# Antibody Fv variants against a YCII-related domain-containing protein

The target is a YCII-related domain-containing protein from Actinomycetes.

Target sequence: MFHVLKSTYLQPPDIVNQTRPAHLEWLKGEVAAGRIVLAGRLEDETGAVLITGDISADEARAIVDDDPYTAAEVARYELTPFNGAFRAPGL

Starting Fv, with heavy and light chains each numbered sequentially: VH: EVTLKESGPALVKPTQTLTLTCTFSGFSLDEKGPDVGWIRQPPGKALEWLANILWNDMKFYNPSLKNRLTISKDTSKNQVVLTMTNMDPVDTATYYCARIYSLEDDVWGQGTMVTVSS VL: DIQMTQSPSSLSASVGDRVTITCLASEDVFNDLAWYQQKPGKAPKLLIYAASKLQSGVPSRFSGSGSGTDYTLTISSLQPEDFATYYCQQYYEIPYTFGGGTKVEIK

Co-folded model of the target and the binder:
């Protein structure tokens, strides 16, 4: 199952950005492992969207729980599973 | 009122370790929000970011200097300490500490000039 | 590392002139871009953050624009107190990096 991981920032973007170096290092690791296939901040800077690869719901929860933003209490996640019926080549 | 002030030696010999202290008031580094960072500026040159330390003790270093830098805090004294090993004449600069709390309350110390020479 | 290239390195202008300073990032910085003003012997002062947001207490003649790799600081009507060196800085990823500066001089 694929997942949309939508984050909502709990602090102003400037405060969130203080934790961002740790968040980027975590994200690079998840992308390298293939657990996250696309990620970016929302245009209005209120949060971000991450798209997982084909993983379990437990794995998706573990990803968001390990995000440094979660530990610093600057973001929360909403997880939405979907079946990934149509995929670009290489996904 | 938020203030920060750098203290440390004005002159350091090559290979010695530099220790700089940032003493601040008007905020605490044991509460969410503010961080404290160090930035340096060689005479007549651009600013260079060195390190940040956050309220939760997360630390970030400029990768080109990470093996030479250590940042720490003493929240009971409202102090942040930067240590830089193996000083060289190219490290001659004004060193600033700043509360890089983003952006609406960005506050810098006056800076301290550190000269590295024999 | 993200390299920041400012232009021009210096400029001369008269009071009342419109001044434009540009900053080019070597890769996208996603609007995590600040502008600082520095006067001789003083610490830098933040003017603009998030590419276009004005810091509290900064006069409205200062504005920032741009996106991606290309960013601009504009002073709509130069004042005598605007003599300074201006720096852009990206804070998208570490190491946070500054441009080489633009020295603004009055004719």
């Amino acid at each position: 199952m694929f997942h949309v991981l939508k984050s909502t920032y709990l602090q102003p973007p400037d405060i969130v950005n203080q934790t961002r170096p740790a968040h980027l290092e975590w994200l690079k690791g998840e992308v390298a492992a293939g657990r996250i296939v696309l990620a970016g901040r929302l245009e209005d800077e209120t949060g971000a969207v991450l798209i997982t690869g084909d993983i379990s719901a437990d794995e998706a929860r573990a990803i968001v729980d390990d995000d440094p933003y979660t530990a610093a209490e600057v973001a929360r996640y909403e997880l939405t599973p979907f079946n990934g019926a149509f995929r670009a080549p290489g996904l | 009122e938020v203030t920060l002030k750098e203290s440390g030696p004005a002159l350091v010999k090559p290979t010695q370790t530099l220790t700089l202290t940032c003493t601040f008031s008007g905020f605490s580094l044991d509460e969410k929000g503010p961080d404290v960072g160090w930035i340096r500026q060689p005479p007549g040159k651009a600013l260079e970011w060195l390190a940040n330390i956050l309220w939760n003790d997360m630390k970030f270093y400029n990768p080109s200097l990470k093996n030479r830098l250590t940042i720490s805090k003493d929240t009971s004294k409202n102090q942040v300490v930067l240590t830089m090993t193996n000083m060289d004449p190219v490290d001659t600069a004004t060193y600033y500490c700043a509360r890089i709390y983003s952006l609406e309350d960005d506050v810098w110390g006056q800076g301290t000039m550190v000269t590295v020479s024999s | 590392d993200i390299q920041m290239t400012q232009s021009p390195s210096s400029l001369s202008a008269s009071v009342g002139d419109r001044v434009t300073i540009t900053c080019l990032a070597s890769e996208d910085v996603f609007n995590d871009l600040a502008w600082y003003q520095q006067k001789p012997g003083k610490a830098p002062k933040l003017l603009i953050y998030a590419a276009s947001k004005l810091q509290s207490g900064v006069p409205s003649r200062f504005s920032g624009s741009g996106s991606g790799t290309d960013y601009t600081l504009t002073i709509s009507s130069l004042q005598p107190e605007d003599f300074a060196t201006y720096y852009c800085q990206q804070y998208y990823e570490i190491p946070y990096t500054f441009g080489g500066g633009t020295k603004v001089e009055i004719k």

Every structure and binding outcome here is a prediction, with no experimental measurement behind it.

## Heavy S102I and light Y96F

The mutant combining heavy S102I with light Y96F is predicted to bind much more weakly than the starting design, which remains the baseline. Heavy S102 hydrogen-bonds to target D14, while light Y96 only grazes target P21. Both substitutions remove a hydroxyl, and isoleucine cannot replace the bond to aspartate. The mutant has no reliable modelled structure, however, and the two effects cannot be separated.

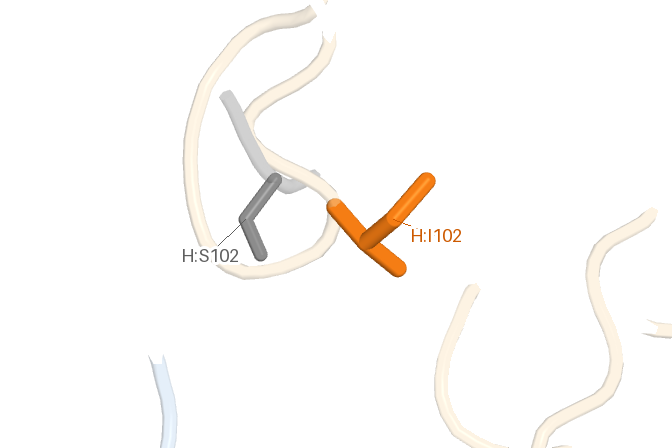
Heavy S102I, with the old binder overlaid on the new pose, the old side chain gray and the new orange; target residues, blue in other close-ups, are out of range. Throughout, dashed lines are the polar contacts of just the one model drawn; the text follows the consensus of the predictions, so the two can differ.

## Heavy K32G and F60R

Predicted affinity decreases sharply with heavy K32G and F60R, and neither is kept. In the baseline, heavy K32 forms a salt bridge with target E73, and heavy F60 rests against the helical target residues P21 and A22. Glycine deletes the first pairing, and arginine brings charge to a nonpolar patch. Either could explain why the model finds no convincing binding mode.

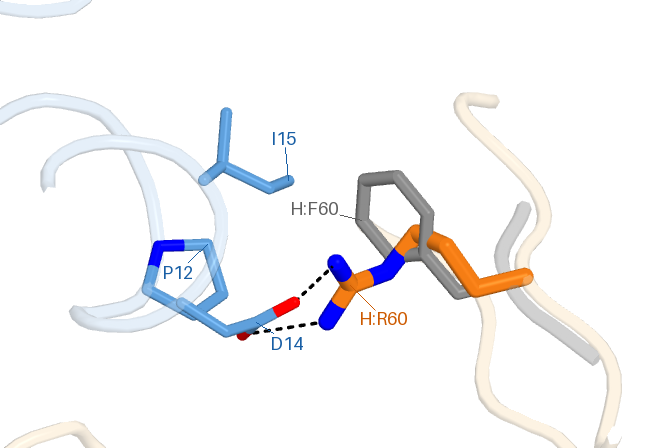
Heavy F60R with target P12, D14 and I15, the old binder overlaid on the new pose.

## Heavy P34G and F60Y

Heavy P34G and F60Y together are predicted to be harmless but no real gain, so the baseline stands. Heavy position 34, in CDR-H1, only brushes target Q18 as either residue. Tyrosine preserves the ring's packing against target P21 and A22 and adds a hydrogen bond to the Q18 backbone. Further packing appears at target Q11, P21 and L24, showing that added contacts need not raise predicted affinity.

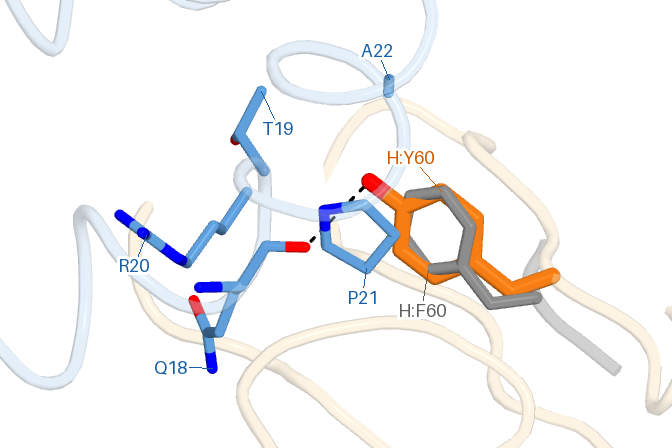
Heavy F60Y beside target Q18, T19, R20, P21 and A22.

## Heavy F60Y and I100L

Pairing heavy F60Y with heavy I100L is computed to be strongly unfavorable, and the pair is dropped. Heavy I100, in CDR-H3, hydrogen-bonds through its backbone to target Q18; the mutant's contacts are too uncertain to read. Since tyrosine is tolerated alongside heavy P34G, suspicion falls on leucine, whose different branching might shift the loop, although it is not tested alone.

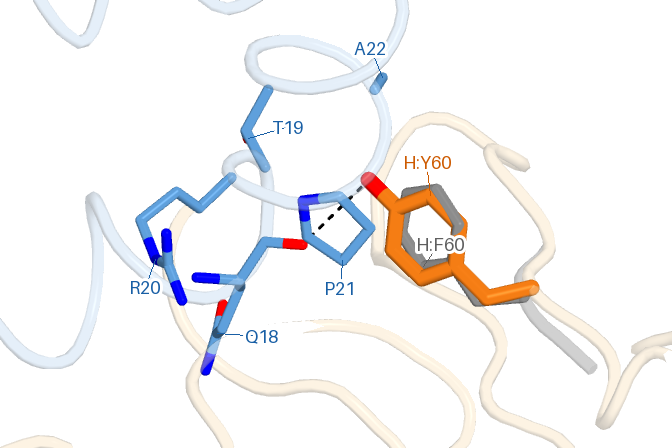
Heavy F60Y in this double mutant, with target Q18 through A22.

## Heavy M58E and S102W

With heavy M58E and S102W, the Fv is far less likely to bind, by the model, and the baseline is unchanged. Heavy M58 normally lies against target T19 and A22, which offer glutamate no countercharge. Tryptophan puts a bulky ring where a small hydroxyl meets target D14. Both are plausible liabilities, but there is no dependable mutant structure to distinguish them.

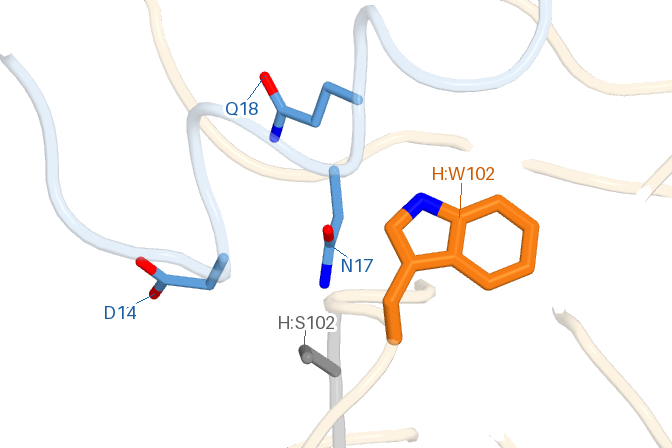
Heavy S102W with target D14, N17 and Q18, the old binder overlaid on the new pose.

## Heavy L54F

Heavy L54F alone is predicted to be very harmful and is set aside. The leucine, in CDR-H2, sits against target Q18, and with phenylalanine the Fv can no longer be placed with confidence. As both residues are hydrophobic, the likely difficulty is fitting a larger, rigid ring.

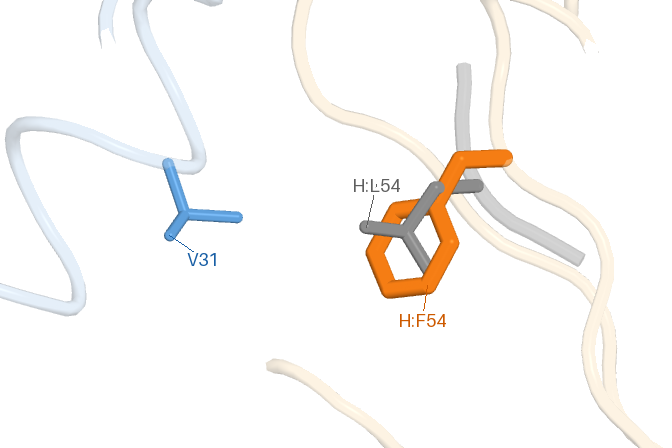
Heavy L54F with target V31, the old binder overlaid on the new pose.

## Heavy L54I and Y101G

Predicted affinity increases with heavy L54I and Y101G, and this mutant becomes the baseline. Isoleucine maintains the contact with target Q18 at the same volume as leucine. Glycine gives up the tyrosine's packing against target I15 and has no steady partner, while heavy K32 gains contact with target Q11. A better fit in CDR-H2 or a less crowded CDR-H3 could be responsible; the contacts do not settle which.

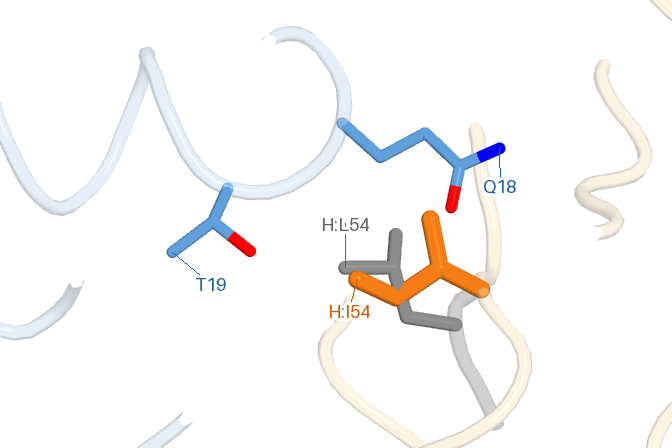
Heavy L54I beside target Q18 and T19.

## Light D32Q

The light D32Q mutant is predicted to bind far more weakly and is not carried forward. Light D32, in CDR-L1, forms a salt bridge with target R41 in the baseline. Glutamine is polar but longer and neutral, so loss of the charge pairing is a reasonable explanation, though no trustworthy complex emerges to confirm it.

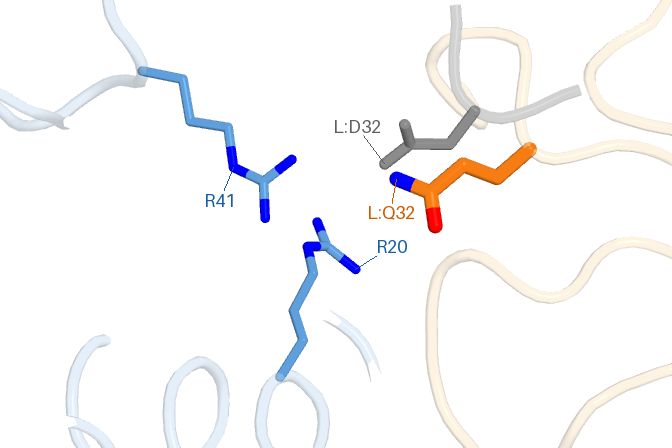
Light D32Q with target R20 and R41.

## Heavy F60V

Heavy F60V is computed to be highly unfavorable, so phenylalanine stays. Its ring spans target P21 and A22, and valine is probably too short to cover the same surface despite being nonpolar. The mutant's position on the target is left uncertain.

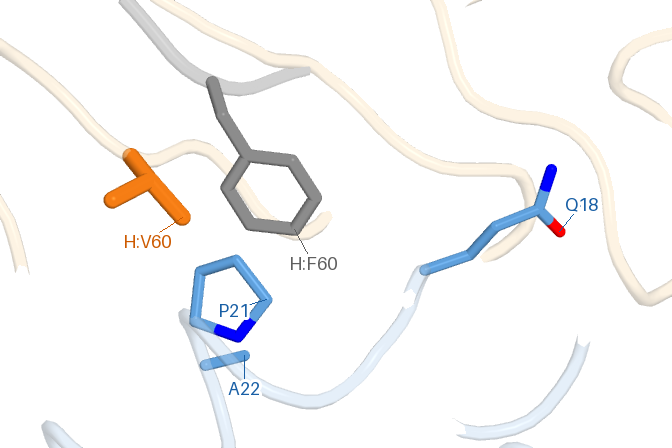
Heavy F60V with target Q18, P21 and A22.

## Heavy L103S and light E93D

Together, heavy L103S and light E93D are predicted to be helpful, and both join the baseline. Serine replaces leucine's packing against target D14 with a hydrogen bond, a more natural match for a carboxylate. In CDR-L3, the shorter aspartate retains the salt bridge to target K28 and also meets target L24. Light Y92 gains packing against L24 too, as does heavy K32 against target I15 and E73. Neither substitution can be credited separately.

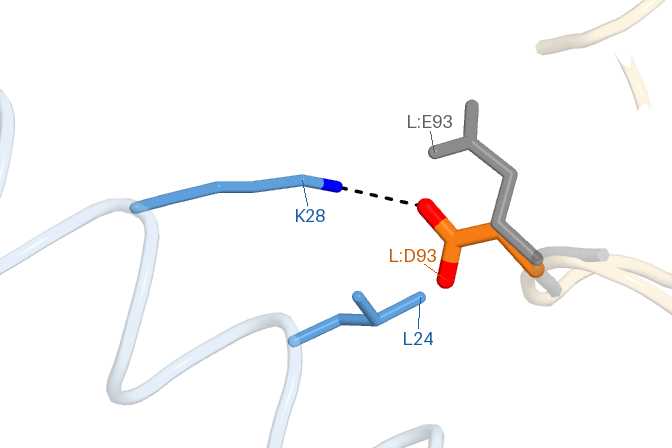
Light E93D beside target L24 and K28.

## Heavy G33L and F60M

Heavy G33L with F60M makes binding much less likely, by the model, and both are discarded. The backbone of heavy G33 hydrogen-bonds to target Q18, a close approach that a leucine side chain may obstruct. Methionine trades the flat ring over target P21 and A22 for a flexible chain. Without a credible mutant complex, both explanations remain open.

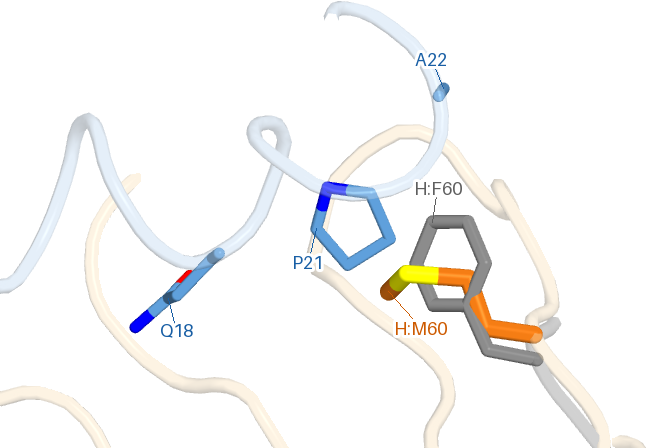
Heavy F60M with target Q18, P21 and A22.

## Heavy P34G

Carrying heavy P34G as its only new substitution, the Fv is predicted to bind more tightly and becomes the baseline. The position still makes only glancing contact with target Q18, but heavy W55 gains a hydrogen bond to that residue, while light F30 loses its backbone bond to target R41. The benefit seems indirect, perhaps because glycine lets neighboring loops settle differently. Its earlier neutral showing alongside heavy F60Y suggests that the surrounding sequence matters.

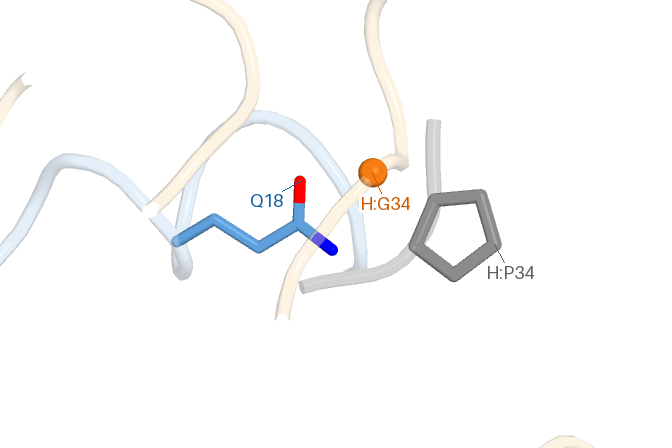
Heavy P34G near target Q18.

## Heavy K32S and D35V

Predicted affinity decreases greatly with heavy K32S and D35V, leaving the baseline in place. Lysine lies against target Q11 and E73, whereas serine scarcely reaches Q11 and I15. Valine touches target Q18 as aspartate does, yet heavy G33 and W55 both lose their hydrogen bonds to it. Heavy W55 also leaves target A72 and packs against I15, Q18 and T19. This new packing apparently cannot repay what the pair disrupts.

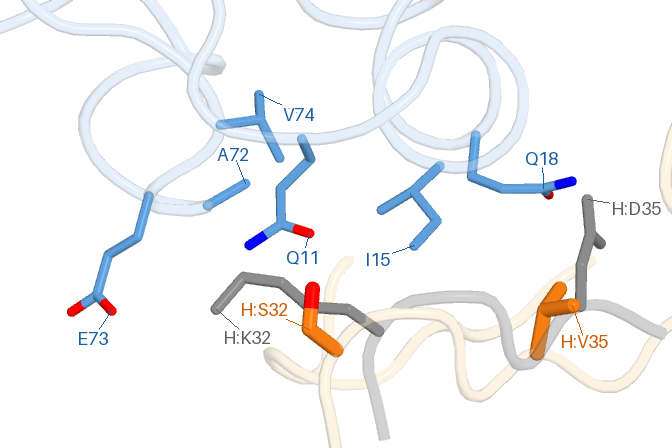
Heavy K32S and D35V with target Q11, I15, Q18, A72, E73 and V74.

## Heavy F60V and light D32M

The combination of heavy F60V and light D32M is computed to be unfavorable and is not adopted. Valine reaches target P21 but not A22. Light D32, which in this baseline pairs with target R20, gives way to a methionine that merely rests against the arginine. Heavy I54 loses contact with target T19, and heavy W55 loses its bond to target Q18 and its packing against V74. The decline is milder than for heavy F60V or light D32Q on an earlier baseline, but points to the same preferences.

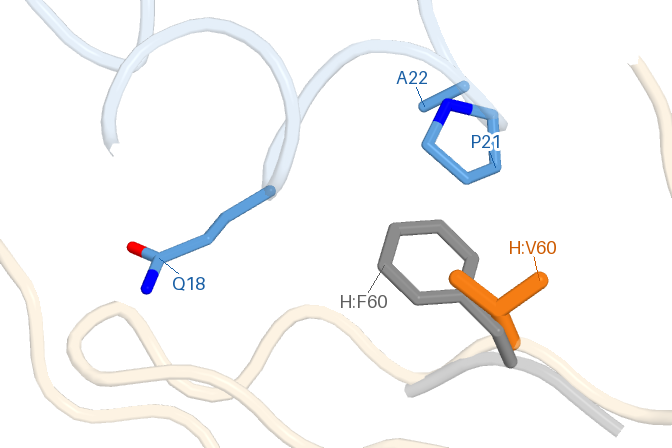
Heavy F60V in this double mutant, with target Q18, P21 and A22.

## Heavy K32R and light Y92W

Heavy K32R with light Y92W leaves predicted affinity essentially unchanged, and the baseline is retained. Arginine keeps the packing against target Q11 and E73, adding contact with I15, a salt bridge to E73 and a hydrogen bond to the A72 backbone. Tryptophan reproduces tyrosine's backbone bond to target R20 and its packing against R20 and L24. Conserved chemistry may explain the tolerance, but the contacts do not explain the lack of gain.

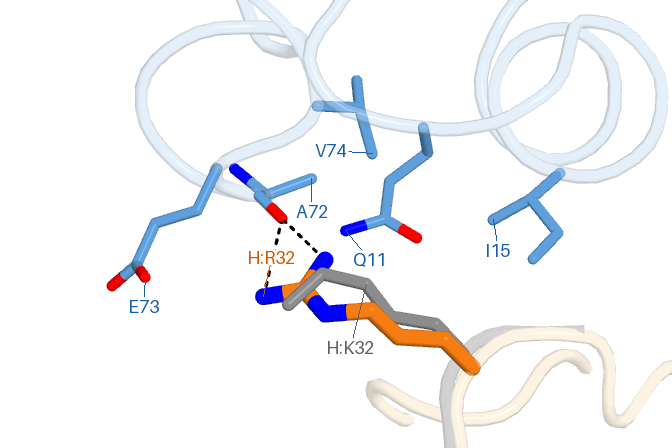
Heavy K32R with target Q11, I15, A72, E73 and V74.

## What the predictions favor

The best-ranked design carries heavy P34G, L54I, Y101G and L103S with light E93D. It is predicted to bind much more tightly than the start, and its interface is modelled with moderate confidence.

Final Fv: VH: EVTLKESGPALVKPTQTLTLTCTFSGFSLDEKGGDVGWIRQPPGKALEWLANIIWNDMKFYNPSLKNRLTISKDTSKNQVVLTMTNMDPVDTATYYCARIGSSEDDVWGQGTMVTVSS VL: DIQMTQSPSSLSASVGDRVTITCLASEDVFNDLAWYQQKPGKAPKLLIYAASKLQSGVPSRFSGSGSGTDYTLTISSLQPEDFATYYCQQYYDIPYTFGGGTKVEIK

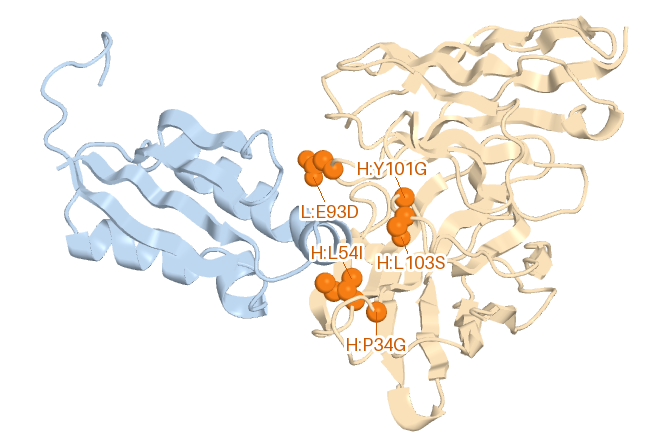
The whole final complex, with the target pale blue, the binder pale orange and side chains that differ from the start as orange spheres.

The predictions favor a heavy chain that closely surrounds target Q18, with hydrogen bonds from the G33 backbone and W55 and packing from D35 and I54. Heavy position 54 suits a branched aliphatic residue, and position 34 suits glycine in this setting. Along the helical surface, heavy M58 covers target T19 and A22, an aromatic ring at heavy 60 covers P21 and A22, and light I94 also meets P21. A long basic residue fits at heavy 32, near target E73, and small residues at heavy 101 to 103 accompany the best predictions, though these positions change only in paired substitutions.

On the light chain, the model prefers acidic residues at 32 and 93, facing a target arginine and K28 respectively, and accepts tyrosine or tryptophan at 92 against target R20 and L24. The clearest things to avoid are phenylalanine at heavy 54, shrinking heavy 60 to valine and neutralizing light 32. Paired substitutions also caution against bulk at heavy 33 or 102, negative charge at heavy 58, leucine at heavy 100, and combining heavy K32S with D35V.